Researcher: The target is a TrfB transcriptional repressor protein domain-containing protein from an unclassified Massilia.

Target sequence: MRLKRLTLQDFDRLADGTRLKERAKQLAREVLVEGGTPTGVAARHGMTPQRVSLAVGVIEKAYFEDREGGFGWVSLDMDLPEKLALQLDELVKALKESKNESQVEQVTELLVNAVAKAKTQLG

Starting minibinder: NEELEEEMEEIREDVEDYANFYPRYIENLSESQIRQFAEDFVDDFTDAEEEFREELIEFVVRLLRRIIRRRRQQ

Structure prediction before any mutation:
């Protein structure tokens, strides 16, 4: 699971909630808002990619800890068990094709609740 | 020094929060990686003057070693 992009507004809100200093915020912004790679950003600033990735990781942590349920679509990279991935792919296609926003919200809420219940079984 | 003690307390919380969120990454750090991570962390989270920078880095190094040791004992 990895955060790929944020809008500038979402980034600024999340970053303001961290104790990162301004230089570190700028490194993370160049990755998450402007779309640079940690390696490319590090090269421009004369530092290691690991330092850039640390700053990005702080914002990524803030994002996942602060989210309680978005209304928009986000892009995530994650590894999934094959059976689950195939079912989610079919579901996401159906959600994107639906013209019934209320039904999309209801199905989303159903799945969020099912995932929450499944997590307690693992725990 | 009161300013240094305040910085140590704040960065302790930041390090512990990060380590709790990324426990596998922290547990797999080698000794040389621990020092580098501590330097990066201090530089990203503090404006410590040069004279306090080394003290903060050493503090974070000791903190990371303690965190890693506890987790390996569990």
């Amino acid at each position: 699971m990895r955060l790929k992009r944020l809008t500038l507004q979402d980034f600024d809100r999340l970053a303001d909630g961290t104790r990162l200093k301004e230089r570190a915020k700028q490194l993370a912004r160049e990755v998450l808002v402007e779309g640079g790679t940690p390696t490319g950003v590090a090269a421009r600033h004369g530092m290691t990619p690991q330092r850039v990735s640390l700053a990005v990781g702080v914002i990524e942590k803030a994002y996942f800890e602060d989210r309680e349920g978005g209304f928009g679509w986000v892009s995530l990279d994650m590894d999934l068990p094959e059976k689950l991935a195939l079912q989610l792919d079919e579901l996401v296609k159906a959600l994107k094709e639906s013209k019934n926003e209320s039904q999309v919200e209801q199905v989303t809420e159903l799945l969020v609740n099912a995932v929450a219940k499944a997590k307690t079984q693992l725990g | 020094n009161e300013e240094l003690e305040e910085e140590m307390e704040e960065i302790r919380e930041d390090v512990e929060d990060y380590a709790n969120f990324y426990p596998r990454y922290i547990e797999n750090l080698s000794e040389s990686q621990i020092r580098q991570f501590a330097e990066d962390f201090v530089d990203d989270f503090t404006d410590a003057e040069e004279e306090f920078r080394e003290e903060l880095i050493e503090f974070v190094v000791r903190l990371l070693r303690r965190i890693i040791r506890r987790r390996r004992q569990q």

Modeller: All structures and binding effects here are computed predictions, not measurements.

Researcher: What comes of changing the binder's tyrosine 25 to serine, aspartate 44 to phenylalanine and threonine 46 to serine?

Modeller: Computed binding goes up, and this variant becomes the parent sequence. Asp44 meets the target's Ala24 and forms a salt bridge with its Arg51. Phe44 keeps a backbone hydrogen bond to target Lys21 and fills a largely nonpolar pocket of Leu20, Ala24, Leu27, Arg51, Leu54 and Ala55, while binder Asp40 picks up a bridge to Arg51. Burying the ring plausibly helps, but Ser46 also gains a backbone hydrogen bond with Lys21, so the credit cannot be separated. Position 25 makes no lasting contact either way.

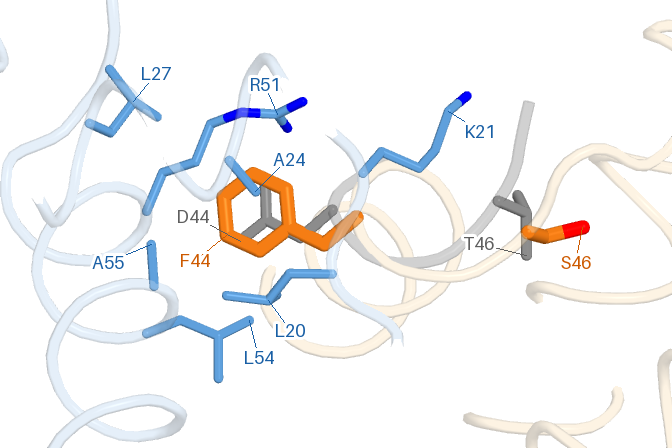
Aspartate 44 to phenylalanine and threonine 46 to serine near target Leu20, Lys21 and Arg51, with old side chains gray, new ones orange and target residues blue. Each close-up shows one of several predicted models, with close polar atoms joined by dashes; the discussion ignores those that don't recur across predictions.

Researcher: What about aspartate 14 to serine, aspartate 40 to glutamate and aspartate 43 to glycine?

Modeller: They are expected to hurt badly. In the parent sequence, Asp14 pairs with target Arg19, and Asp40 and Asp43 with target Arg51. The variant cannot be placed reliably on the target, so weakened charge pairing is only an inference.

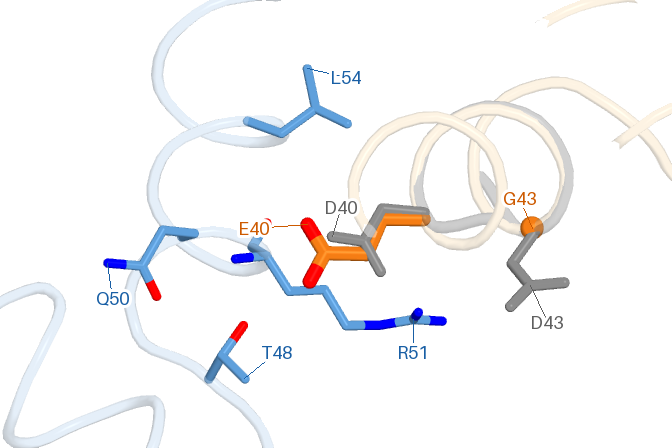
Aspartate 40 to glutamate and aspartate 43 to glycine, overlaid on the parent sequence's pose beside target Gln50, Arg51 and Leu54.

Researcher: And glutamate 10 to lysine, tyrosine 22 to leucine and phenylalanine 44 to methionine?

Modeller: These are predicted to be very damaging. They remove Glu10's salt bridge to target Arg19, Tyr22's hydrogen bonds to target Gly57 and Glu60, and the ring in the pocket. Where the replacements sit is uncertain.

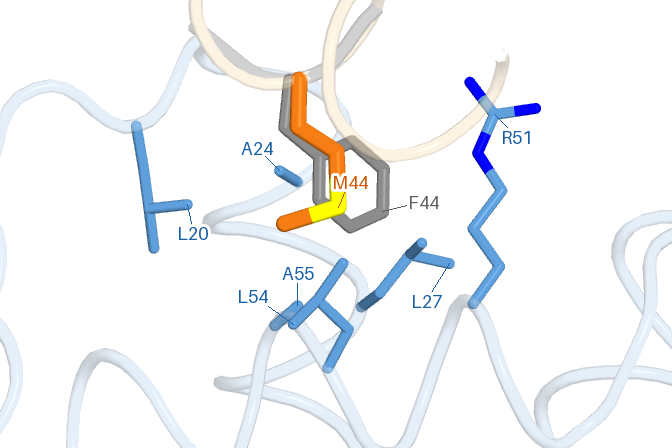
Phenylalanine 44 to methionine among target Leu20, Leu27 and Leu54.

Researcher: How do tyrosine 22 to lysine, phenylalanine 37 to methionine and phenylalanine 45 to methionine fare?

Modeller: They are predicted to be neutral, so the parent sequence stays. Lys22 trades tyrosine's hydrogen bonds for a salt bridge with target Glu60. Met37 mostly loses target Leu54, while Met45 still covers target Arg19, Leu20 and Val58. New bridges from binder Glu7 and Asp17 to target Arg19 and Lys61 may offset the losses.

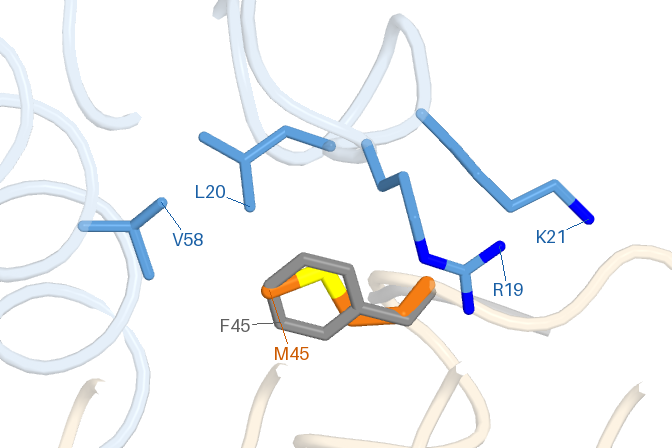
Phenylalanine 45 to methionine beside target Arg19, Leu20 and Val58.

Researcher: Take aspartate 14 to serine and aspartate 40 to glutamate with phenylalanine 44 to tyrosine.

Modeller: Computed binding goes down sharply, leaving no dependable model of the complex. Bridges to target Arg19 and Arg51 are at risk, and tyrosine's hydroxyl may suit the nonpolar pocket poorly.

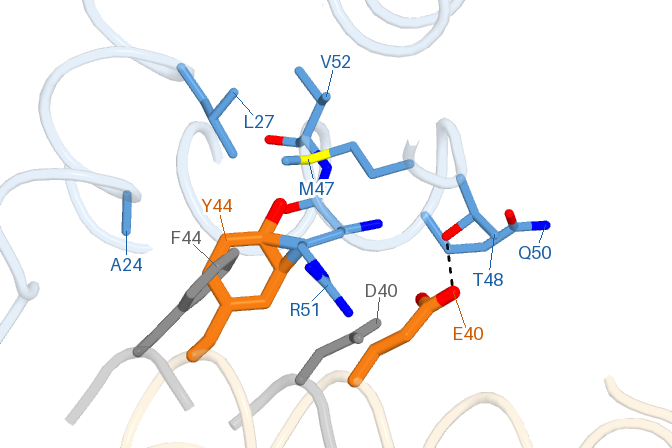
Phenylalanine 44 to tyrosine and aspartate 40 to glutamate near target Ala24, Leu27 and Arg51.

Researcher: What of aspartate 40 to glutamine, aspartate 43 to glutamate and phenylalanine 44 to glutamine?

Modeller: That set is predicted to be strongly deleterious. Its geometry is unresolved, but it removes a charge facing target Arg51 and offers the pocket a polar amide, which is costly to bury.

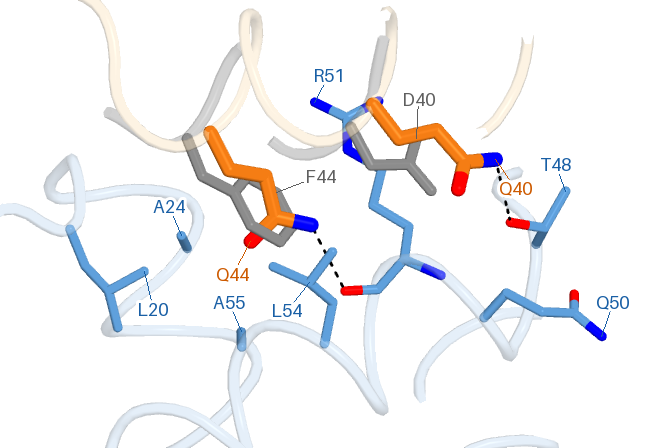
Phenylalanine 44 to glutamine and aspartate 40 to glutamine by target Ala24, Arg51 and Leu54.

Researcher: And aspartate 14 to serine, aspartate 40 to leucine and phenylalanine 45 to threonine?

Modeller: They are expected to hurt greatly. Target Arg19 and Arg51 each lose an acidic partner, and threonine is probably too short to cover target Leu20 and Val58 as Phe45 does. No trustworthy arrangement emerges to confirm this.

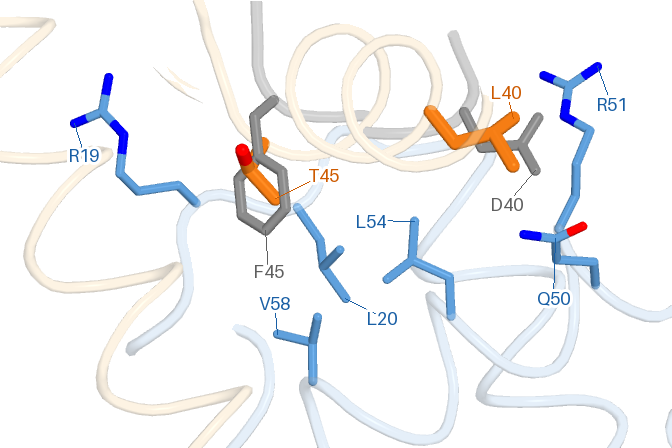
Phenylalanine 45 to threonine and aspartate 40 to leucine with target Arg19, Leu20, Arg51 and Val58.

Researcher: What happens with glutamate 10 to lysine, phenylalanine 37 to tyrosine and aspartate 47 to glutamate?

Modeller: The variant is predicted to be beneficial, and all three edits enter the parent sequence. Lys10 puts a like charge beside target Arg19, but binder Glu7 takes over the lost salt bridge. Position 37 shifts from target Leu54 to Gln50, and binder Asp40 now reaches Leu54. Glu47 gives up a bridge to target Lys21 and only grazes Arg19. These mixed changes do not clearly explain the gain.

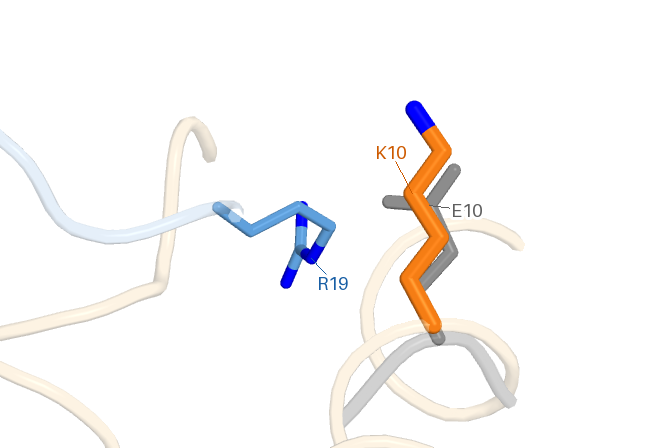
Glutamate 10 to lysine next to target Arg19.

Researcher: How about phenylalanine 21 to alanine, tyrosine 37 to glycine and aspartate 40 to glutamine?

Modeller: Computed binding drops steeply, and the binder's placement becomes doubtful. The edits strip away rings that lie against target Lys61, Phe64 and Gln50, plus a charge paired with Arg51. Glycine may also loosen the binder's third helix.

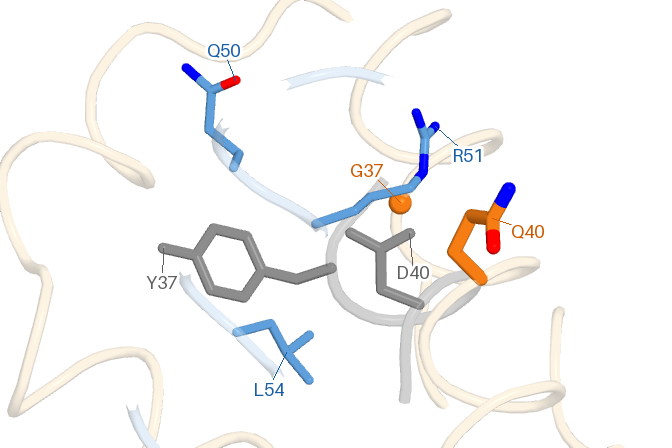
Aspartate 40 to glutamine and tyrosine 37 to glycine near target Gln50, Arg51 and Leu54.

Researcher: Consider arginine 24 to asparagine, aspartate 40 to lysine and phenylalanine 44 to leucine.

Modeller: Together they are predicted to be highly damaging. Binder Arg24 has no stable contact to lose. Lys40 could repel target Arg51 and leucine could underfill the pocket, though the structure is too uncertain to tell.

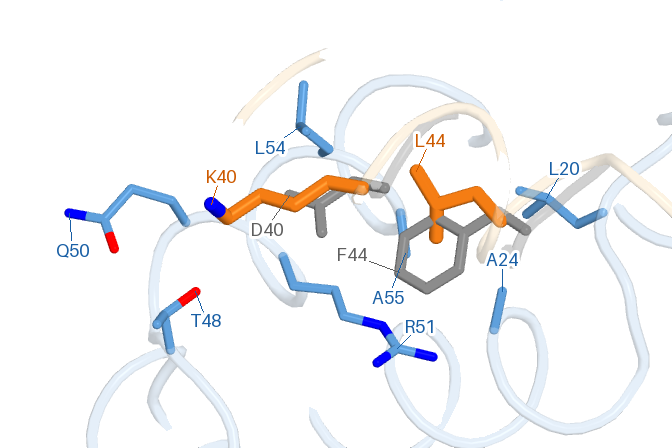
Phenylalanine 44 to leucine and aspartate 40 to lysine beside target Leu20, Arg51 and Leu54.

Researcher: And lysine 10 to aspartate, aspartate 43 to glutamate and phenylalanine 45 to tryptophan?

Modeller: Computed binding goes far down, which the contacts do not explain. Asp10 forms a bridge with target Arg19, and Trp45 touches the same residues as Phe45. Glu43 switches its bridge from target Arg51 to Arg23; that switch or tryptophan's bulk might be costly.

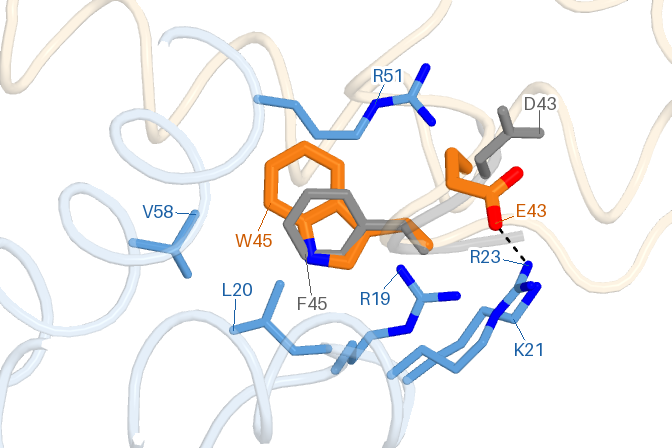
Phenylalanine 45 to tryptophan and aspartate 43 to glutamate with target Arg19, Arg23, Arg51 and Val58.

Researcher: What about arginine 24 to leucine, glutamine 36 to arginine and phenylalanine 44 to asparagine?

Modeller: This variant is expected to hurt. Binder positions 24 and 36 have little or no contact before or after. Asn44 hydrogen-bonds to target Arg51 but leaves Leu20, Leu27, Leu54 and Ala55, and binder Asp40 loses its salt bridge. The new polar bonds apparently cannot make up the difference.

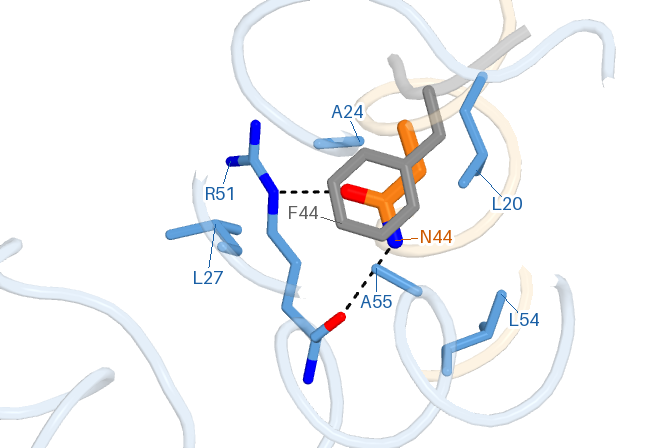
Phenylalanine 44 to asparagine among target Ala24, Leu27 and Arg51.

Researcher: And glutamine 36 to serine, phenylalanine 44 to aspartate and phenylalanine 45 to aspartate?

Modeller: They are predicted to be severely deleterious, with no credible bound arrangement. Charges replace both rings around target Leu20, presumably a poor match for that greasy surface.

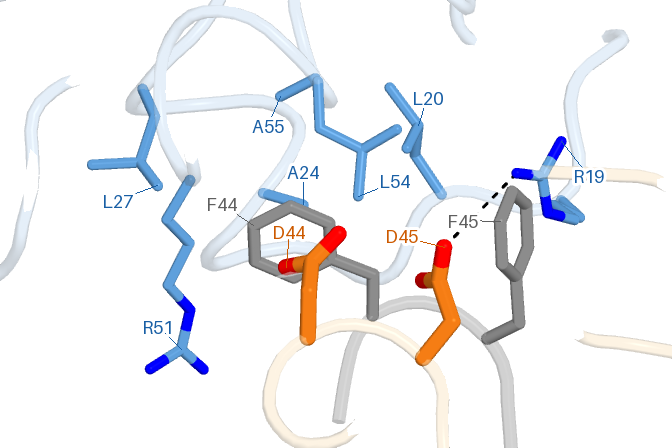
Phenylalanines 44 and 45 to aspartate near target Leu20, Leu54 and Val58.

Researcher: How do glutamate 7 to leucine, glutamine 36 to threonine and phenylalanine 44 to histidine compare?

Modeller: Computed binding goes down. Leu7 cannot keep the bridge to target Arg19, and position 36 stays peripheral. His44 retains much of the pocket but misses target Leu20 and Leu27, suggesting that a smaller, more polar ring fills it less well.

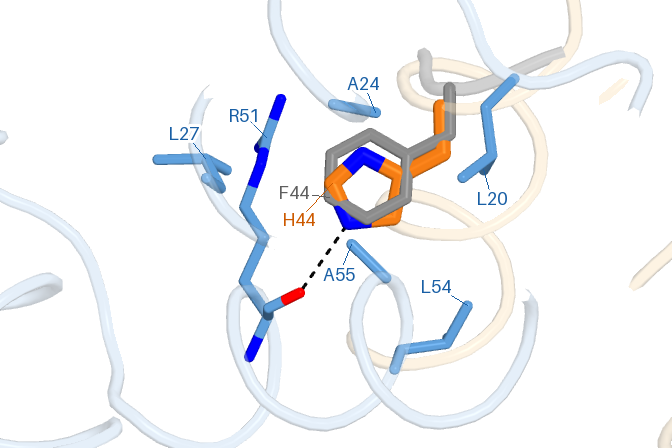
Phenylalanine 44 to histidine beside target Leu20, Leu27 and Arg51.

Researcher: Take glutamate 7 to arginine, aspartate 17 to threonine and aspartate 43 to glutamate.

Modeller: These are expected to hurt a great deal. Asp17 only brushes target Lys61, so likelier causes are the reversed charge near target Arg19 and the longer acid at target Arg51. The new contacts cannot be assigned reliably.

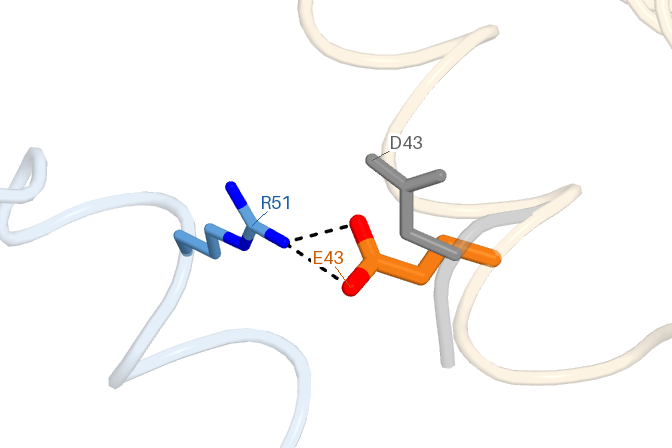
Aspartate 43 to glutamate next to target Arg51.

Researcher: What of aspartate 14 to tyrosine, aspartate 43 to glutamine and phenylalanine 44 to tyrosine?

Modeller: The combination is predicted to be very damaging. How it would dock is unclear, but it removes acids paired with target Arg19 and Arg51 and adds a hydroxyl to the pocket-filling ring.

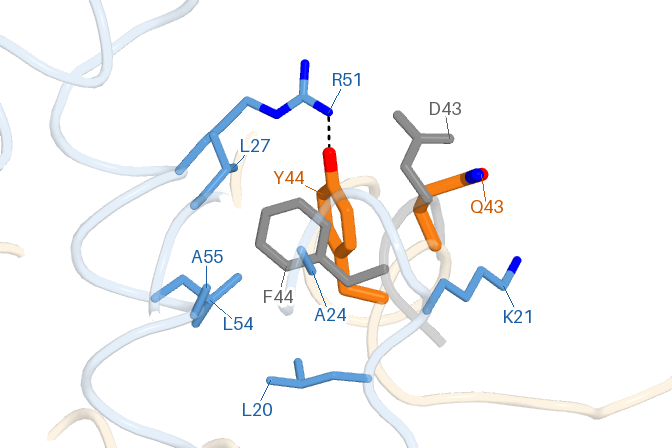
Phenylalanine 44 to tyrosine and aspartate 43 to glutamine by target Lys21, Leu27 and Arg51.

Researcher: And lysine 10 to glutamine, tyrosine 37 to leucine and phenylalanine 41 to methionine?

Modeller: Computed binding falls a long way. Gln10 hydrogen-bonds to target Arg19, and Leu37 moves from target Gln50 to Leu54, which binder position 41 still touches and Asp40 no longer does. Such modest shifts leave the size of the drop unexplained.

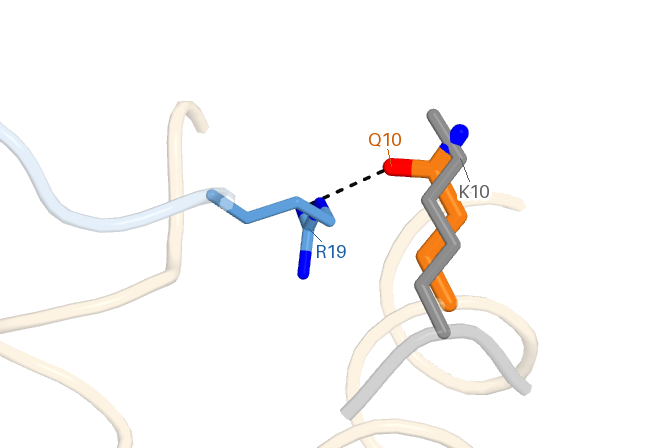
Lysine 10 to glutamine beside target Arg19.

Researcher: What about isoleucine 11 to methionine, tyrosine 18 to methionine and phenylalanine 45 to serine?

Modeller: They are predicted to be strongly deleterious. Position 11 remains marginal, Met18 exchanges target Leu54 for Lys61, and Ser45 keeps target Arg19 but loses Leu20 and Val58. Thinner nonpolar coverage is a plausible cause.

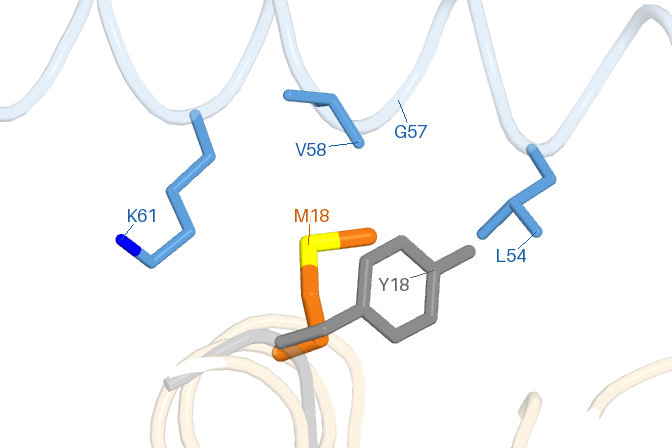
Tyrosine 18 to methionine with target Leu54, Gly57, Val58 and Lys61.

Researcher: And lysine 10 to glutamate, phenylalanine 21 to tyrosine and tyrosine 37 to glutamine?

Modeller: These are expected to hurt considerably. Glu10 restores a bridge to target Arg19, but Tyr21 loses target Phe64, Gln37 leaves target Gln50, and binder Asp40 slips off target Leu54. The lost packing may outweigh the charge pair.

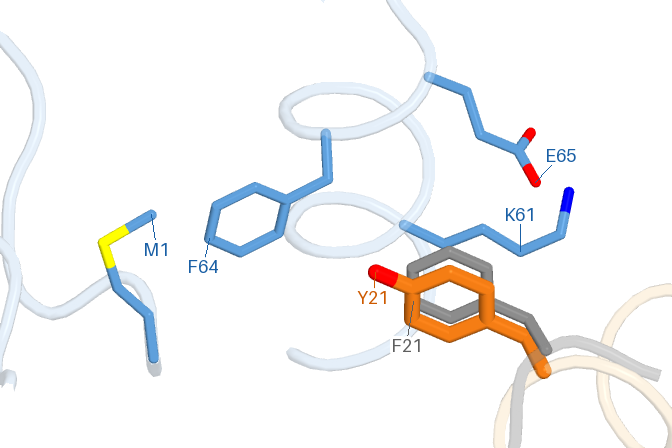
Phenylalanine 21 to tyrosine near target Lys61, Phe64 and Glu65.

Researcher: Which design comes out best overall?

Modeller: The current parent sequence, predicted to bind better than the start. It carries glutamate 10 to lysine, tyrosine 25 to serine, phenylalanine 37 to tyrosine, aspartate 44 to phenylalanine, threonine 46 to serine and aspartate 47 to glutamate.

Final sequence: NEELEEEMEKIREDVEDYANFYPRSIENLSESQIRQYAEDFVDFFSEAEEEFREELIEFVVRLLRRIIRRRRQQ

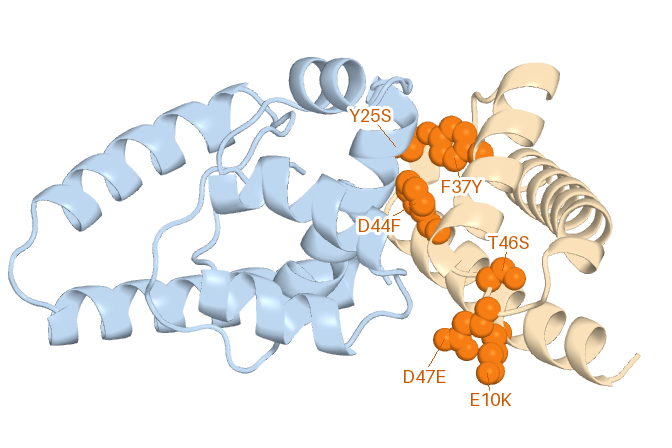
The whole final complex, with the target pale blue, the binder pale orange and side chains that differ from the start as orange spheres.

Researcher: What does this target want from a binder?

Modeller: Because the edits come in groups, each preference is an inference. The predictions favor a nonpolar center, with binder Phe44 in the pocket around target Leu20, Leu27 and Leu54, and Phe45 over target Leu20 and Val58. Methionine appears tolerable at 45. Aromatic rings at binder positions 18, 21, 37 and 41 extend the contact along the target from Gln50 to Phe64, while tyrosine or lysine at 22 can meet target Glu60.

Around that center, they favor acids: binder Glu7 and Asp14 for target Arg19, and Asp40 and Asp43 for target Arg51, where even glutamate appears only in poorer variants. Another acid at binder position 10 shows no evident advantage. They disfavor replacing Phe44, putting small polar residues or aspartate at 45, and trading nonpolar coverage for extra hydrogen bonds or salt bridges.